The target is Activator of Hsp90 ATPase homologue 1/2-like C-terminal domain-containing protein.

Target sequence: MSDPVAFDFAVDKAARTVTITREFDADLSLVWDAFTKAELLDQWLPPHPMTAKTKYQDFQVGGKRFYAMVSPAGEERWALQEYTAITPKTNFVLYNAFADKDENAELPGSEWNYTFSEQNGTTTVRISVYNESFERMERILEGFTTGMKMSLGNLDNLLTTLSGR

Starting nanobody, numbered sequentially along the chain: QVQLQESGGGLVQAGGSLRLSCAASGTTVSDNYMGWYRQAPGKERELVAGIDRKGVTYYADSVKSRFTISRDNAKNTVYLQMNSLKPEDTAVYYCAADRKPGRFYEYWGQGTQVTVSS

In silico complex, binder last:
Amino acid sequence: MSDPVAFDFAVDKAARTVTITREFDADLSLVWDAFTKAELLDQWLPPHPMTAKTKYQDFQVGGKRFYAMVSPAGEERWALQEYTAITPKTNFVLYNAFADKDENAELPGSEWNYTFSEQNGTTTVRISVYNESFERMERILEGFTTGMKMSLGNLDNLLTTLSGR
Amino acid sequence: QVQLQESGGGLVQAGGSLRLSCAASGTTVSDNYMGWYRQAPGKERELVAGIDRKGVTYYADSVKSRFTISRDNAKNTVYLQMNSLKPEDTAVYYCAADRKPGRFYEYWGQGTQVTVSS
């Protein structure tokens, strides 16, 4: 039996892009908030047993989000994201790179393009990840797919709680 | 070149025990976040147990108190001791490793089949 939740994962090697499409049974505004507000991101983004903490977020073009994934032992893995395009409740683009605690980025990073649409109370999010170092992305594709499914499943649970659905 | 090789799977009766092994080469298990995942036919792959670089362990609720993850640094091997096995534990078990805490495991083994008969 195929997964009834619409989760689609596509690889385009020529474009160096991985695209994820996921449907959520929640209103567009709530899903948008879940992807753009640090207090919501920190709740769903980390796959168990990781936790997340956002040190700061400036959600505007040219603004940054600086956050860490934190292991149960307290080890931190920081990431630095810079927003490069924002069209409210429709689309945003960011450049993502791992970083140290002093915000020194580990380059190259990747470009993440998020697109939101709504039909009949269901919100679809399309996430396109472009990576200049696509060879590394290919090597970790299975882990990437597994991790994204776990995180987006956490989001599905969070949205159910927040919407009362 | 990093490689992970699982072993120890097989057929076992409900209530029985198995120990899975994951032998690593090209990396040191104590330098990695090591995890066991499983995938039953038609199901999503799920985390079973993990051990971080400092030796802190964590378990899925469905296996807590029945399964124990451990590692032997001298043998460069991670183990999953599975006790009180149930038919719902039937799956392919995968070892995974990642040098960095994060959402994605960098290295995966080929898997070993565990089948629990009633």

All structures and binding effects here were computed, not measured.

The first mutant combined Y33→I and D52→E. In CDR1, Y33 had touched target S71 and hydrogen-bonded to E75, while D52 in CDR2 only grazed target S71, P72 and A73. The pair ranked better and became the working design. I33 lost the hydrogen bond, but E52 formed bonds to target S71 and the A73 backbone. Glutamate's extra reach may have outweighed its proximity to the target's negative E75.

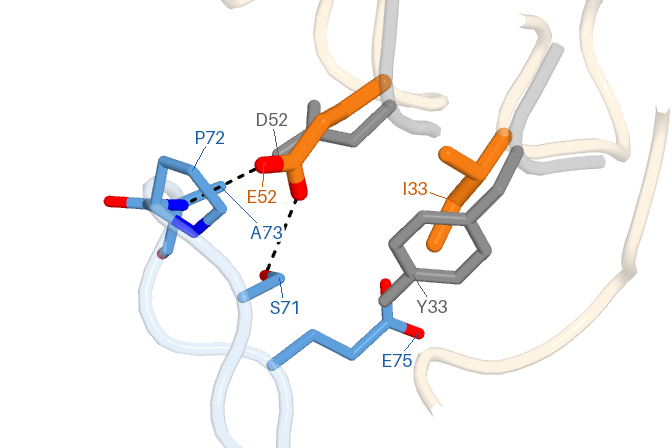
D52→E and Y33→I, with old side chains gray, new ones orange, and target S71, P72, A73 and E75 blue. In every panel, a dashed line is a polar contact in that particular model; the discussion ignores those that don't recur across predictions.

E52→V replaced the glutamate bonded to target S71 and A73. It ranked far lower. No reliable binding geometry emerged, plausibly because valine's short side chain cannot hydrogen-bond.

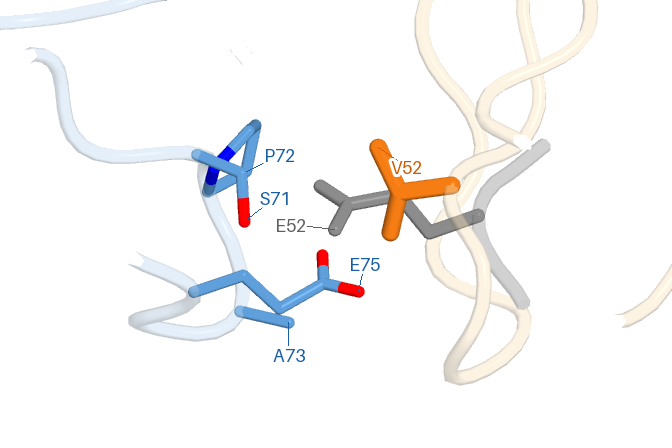
E52→V beside target S71, P72, A73 and E75.

Next came Y58→F in CDR2 and P101→L in CDR3. Y58 had rested on target P49 and P72, and P101 on target M50, S71 and E75 through R77. The predicted effect was strongly negative. The mutant could not be placed with confidence, leaving the cause unclear.

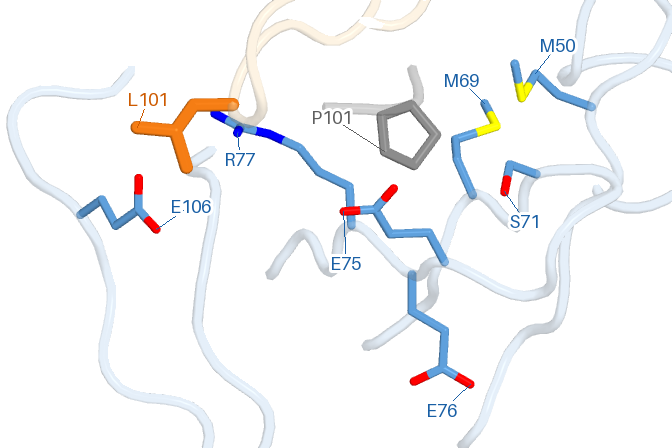
P101→L overlaid on the earlier pose, near target M50, S71, E75 and R77.

Y58→W was combined with K100→D, P101→N and R103→I in CDR3. Y58 and P101 had the contacts just described, K100 lay against target R77, and R103 touched target L45, P47 and M69. This mutant came out ahead in the prediction and became the working design. The binder shifted, W58 added target H48, and D100 formed a salt bridge with target R77, which N101 also touched. I103 nestled against target P47, M50, M69 and R77. Pairing opposite charges and placing a hydrophobe among methionines both made chemical sense, though no replacement was isolated.

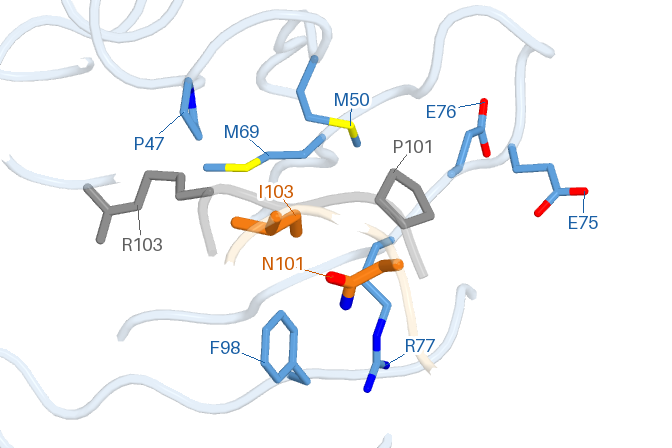
R103→I and P101→N among target P47, M50, M69 and R77.

K54→N and F104→N changed a CDR2 lysine that skimmed target E75 and a CDR3 ring lying on the target helix at G143, F144 and G147. The mutant ranked worse. N104 no longer reached G147, and E52 lost its bond to target A73. Glycines leave a helix surface open, and asparagine probably covered it less well.

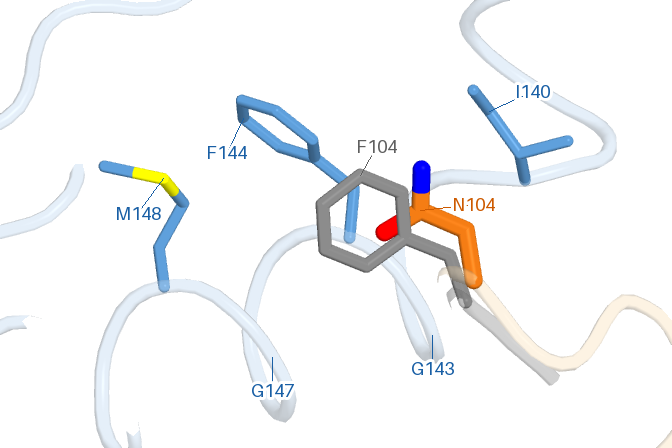
F104→N facing target G143, F144 and G147.

Within CDR3, D100→N, N101→H, I103→V and F104→L altered the contacts with target R77, the methionine patch and the helix. Together they ranked lower. H101 gained a hydrogen bond to target E75, but N100 traded the R77 salt bridge for a hydrogen bond. V103 and L104 reached target F98 while giving up P47, M50 and G147. Lost charge pairing and smaller hydrophobes may both have contributed.

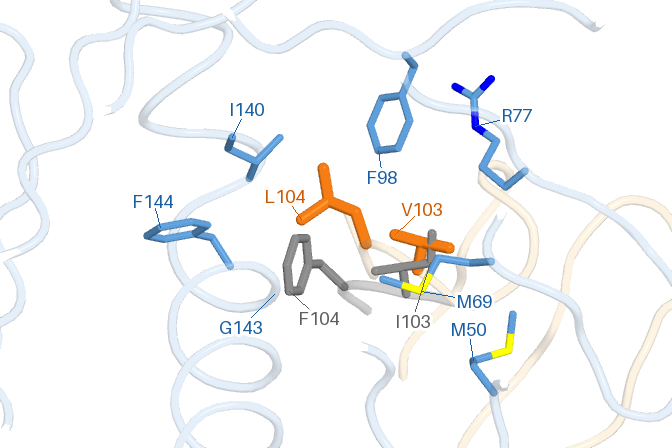
I103→V and F104→L with target M69, R77, F98 and F144.

Another mutant carried E52→D, F104→I, Y105→R and E106→M. E52 had bonded to target S71 and A73, while on the target helix F104 covered the glycines, Y105 brushed G143 and E106 touched I140. The set was predicted to be very damaging. In a shifted pose, D52 kept only the A73 bond, I104 left the helix for target F98, and R105 approached target R77, where repulsion was likely.

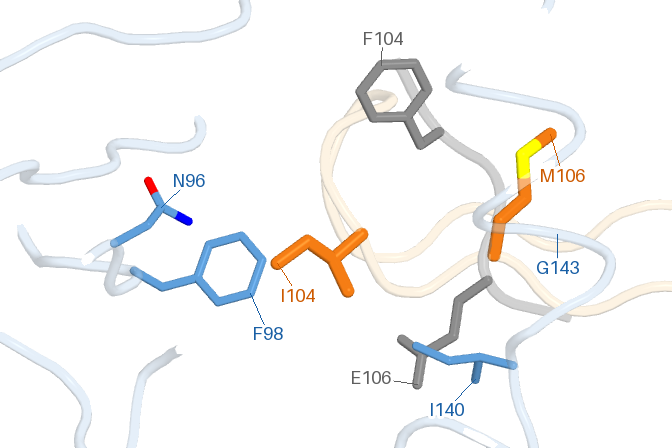
F104→I and E106→M near target F98, I140 and G143, with the old binder overlaid on the new pose.

I33→Y restored the original tyrosine where isoleucine had no consistent target contact. It ranked higher and was carried into the working design. Y33 again hydrogen-bonded to target E75, probably explaining the gain. This also suggested that the first mutant had advanced despite losing its tyrosine.

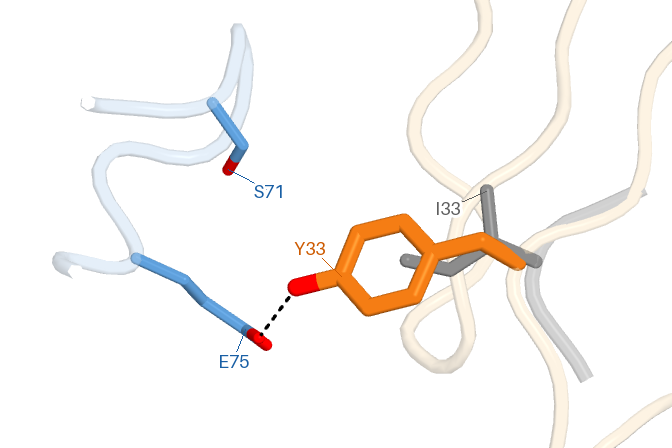
I33→Y beside target S71 and E75.

D100→G removed the side chain paired with target R77. It came out far behind in the prediction. The salt bridge vanished, along with I103's contact with R77 and W58's with target P72. The charge pair therefore seemed important, although glycine may also have loosened CDR3.

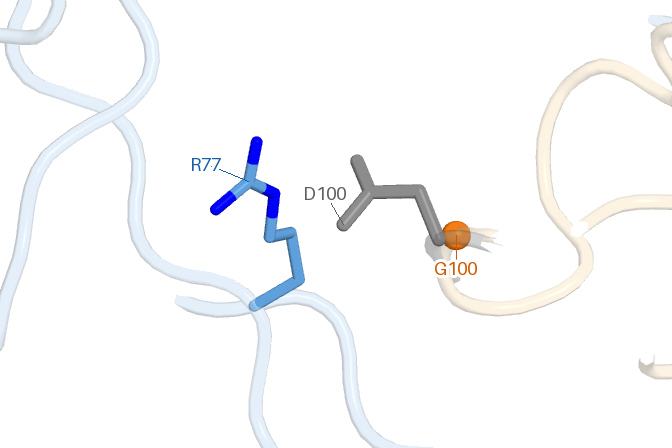
D100→G opposite target R77.

R53→Q, V56→E, G102→D and E106→D were tried together. Binder R53 and E106 had formed salt bridges with target E75 and R139, respectively, V56 touched target P72 and A73, and G102 grazed target M50. The mutant ranked far worse. With no dependable model of the complex, contacts could not explain why, though added negative charge near target E75 was a possibility.

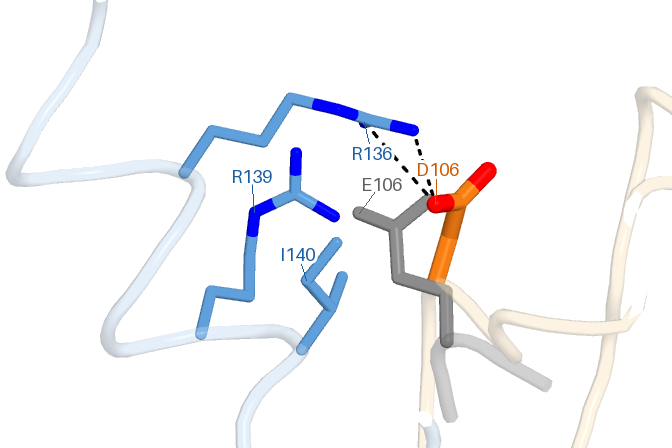
E106→D near target R136, R139 and I140.

E52→Y put an aromatic ring in place of the carboxylate bonded to target S71 and A73. The predicted effect was sharply negative. Y52 lay against target S71, P72 and A73 without those hydrogen bonds, suggesting that surface contact was a poor substitute.

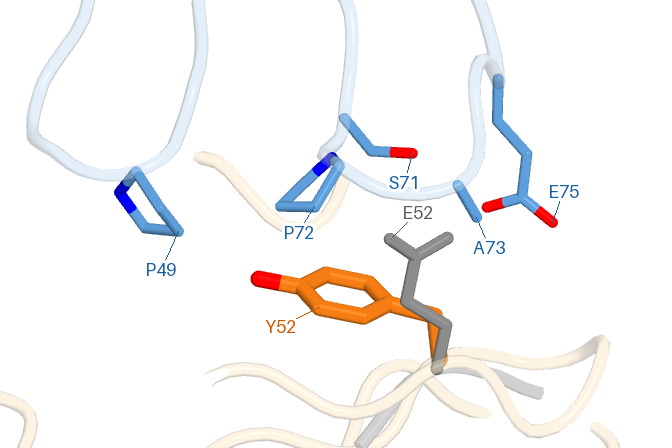
E52→Y with target S71, P72 and A73.

E52→W, D100→G, N101→F and E106→I changed the binder's partners for target S71, A73, R77, R139 and I140. This combination ranked much lower. The binder moved, and F101 spread across target M50, M69 through S71, and E75 through R77. That broad contact apparently could not make up for losing E52's hydrogen bonds and the salt bridges to target R77, R139 and K149.

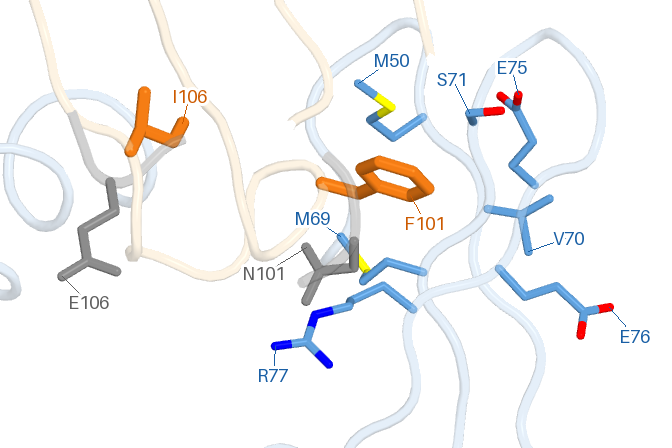
N101→F and E106→I with target M50, M69, E75 and R77, the old binder superimposed on the new pose.

R53→N, F104→I, Y105→T and E106→Y replaced the salt-bridge partners of target E75 and R139, plus the rings near target G143. They were predicted to be highly damaging. Both bridges disappeared as the binder shifted, and Y33 lost its bond to target E75. I104 again settled on target F98, hinting that a branched side chain suited the helix poorly.

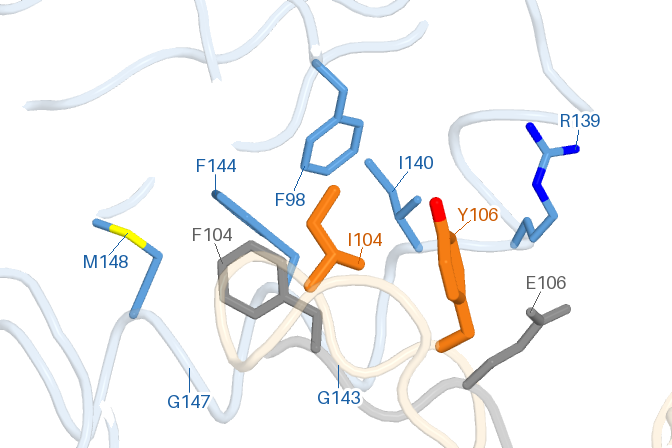
F104→I and E106→Y among target F98, R139, I140 and G143.

In R53→E, K54→L, F104→Y and Y105→E, the main existing contacts were R53's bridge to target E75 and F104's on the helix; K54 and Y105 made only glancing contact. The mutant fell far behind in the prediction. Y104 preserved the helix contacts, whereas E53 faced target E75 with the same charge, making that reversal the likeliest cause.

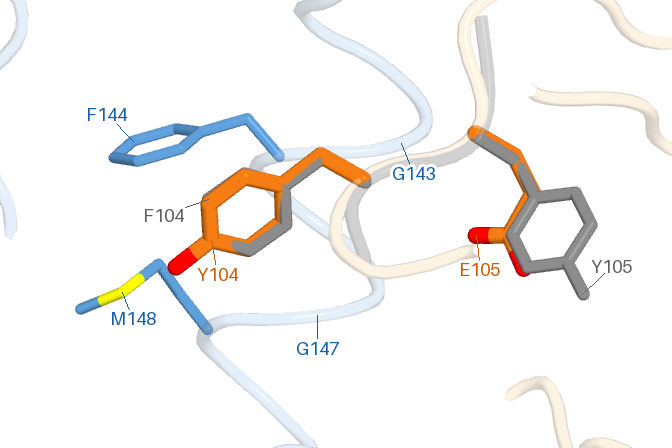
F104→Y and Y105→E by target G143, F144, G147 and M148.

Y33→W and E52→Y enlarged residues that hydrogen-bonded to the target at E75, S71 and A73. The pair ranked far worse. W33 found no stable contact, and Y52 merely leaned on target M50, S71 and P72. The missing hydrogen bonds offered a likely explanation.

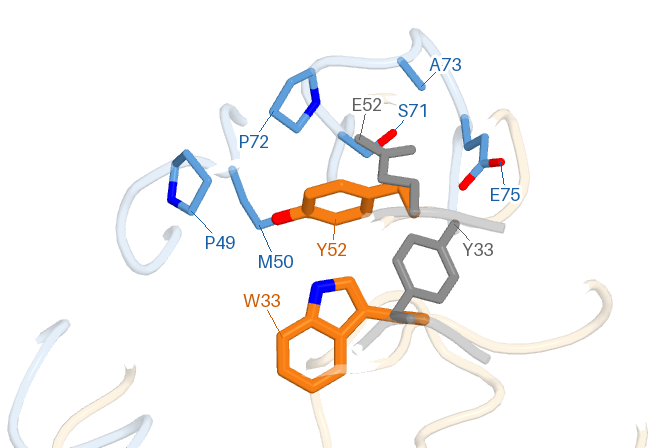
E52→Y and Y33→W near target M50, S71, P72 and E75.

N101→V exchanged an asparagine resting on target R77. It ranked lower. V101 kept that contact and added target E75, so the contacts did not readily account for the decline.

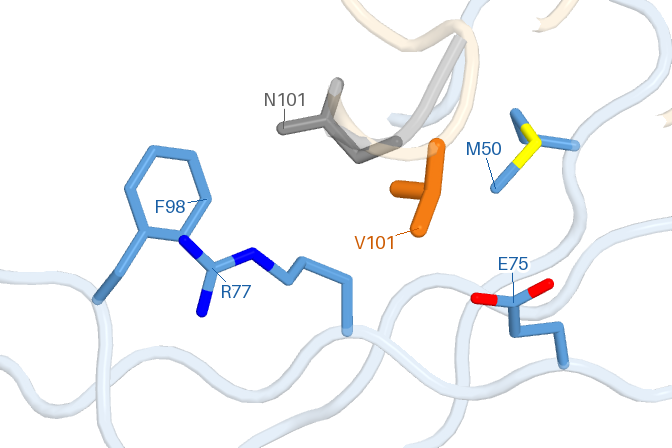
N101→V amid target M50, E75, R77 and F98.

E52→N, R53→N, G102→F and F104→S involved the CDR2 bonds to target S71, A73 and E75, a light touch on target M50, and the ring on the helix. Their predicted effect was heavily negative. N52 hydrogen-bonded to target E75, S104 bonded to the target G143 backbone, and F102 made extensive contact around target M69. These gains seemingly failed to offset the loss of the earlier bonds and ring.

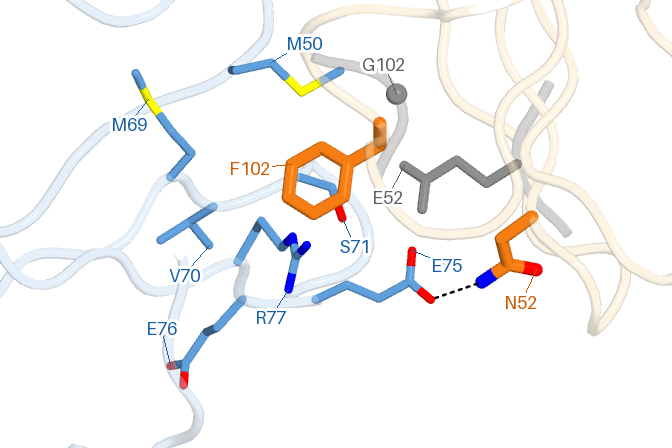
G102→F and E52→N with target M50, M69, S71 and E75.

E52→D shortened the side chain bonded to target S71 and A73 while keeping its charge. It ranked far lower. D52 scarcely reached either residue, implying that length mattered and supporting D52→E as the source of the first mutant's gain.

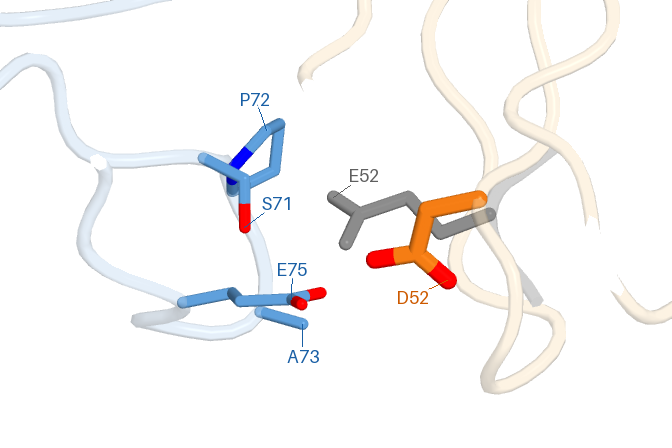
E52→D beside target S71, P72, A73 and E75.

The best design overall was the working design reached with I33→Y. It differed from the start by D52→E, Y58→W, K100→D, P101→N and R103→I, ranked far better, and had a confidently predicted interface.

Final sequence: QVQLQESGGGLVQAGGSLRLSCAASGTTVSDNYMGWYRQAPGKERELVAGIERKGVTWYADSVKSRFTISRDNAKNTVYLQMNSLKPEDTAVYYCAADRDNGIFYEYWGQGTQVTVSS

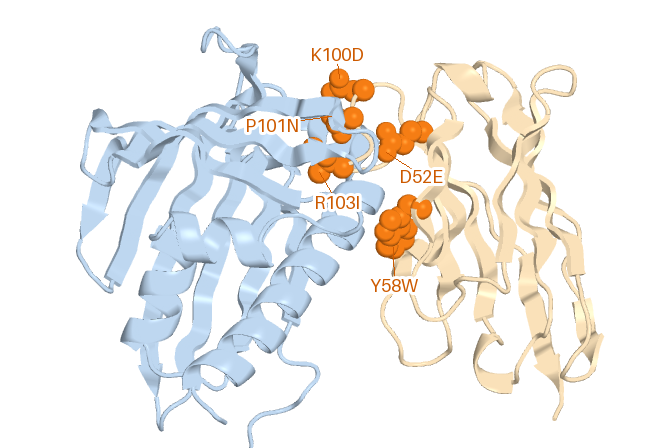
The final complex, with the target pale blue, the binder pale orange and side chains changed from the start as orange spheres.

For this target, the predictions favored precisely placed polar groups. Single replacements gave the clearest evidence: binder E52 to reach target S71 and A73, D100 to pair with target R77, and Y33 to hydrogen-bond to target E75. Asparagine was also preferred over valine at binder position 101.

Combined replacements more tentatively favored hydrophobic coverage, with F104 on the target's glycine-bearing helix, I103 against its methionines and W58 against its prolines. They also supported keeping binder R53 and E106 opposite target E75 and R139. Framework residues, including E44 and R45 bridging to target K149 and E142, completed the modelled interface but were never varied.

The predictions argued against shorter or aromatic residues at binder position 52, glycine at 100 and, less certainly, an acid at 53 or a nonaromatic residue at 104. Adding bulky contacts did not rescue mutants that gave up the key hydrogen bonds and salt bridges.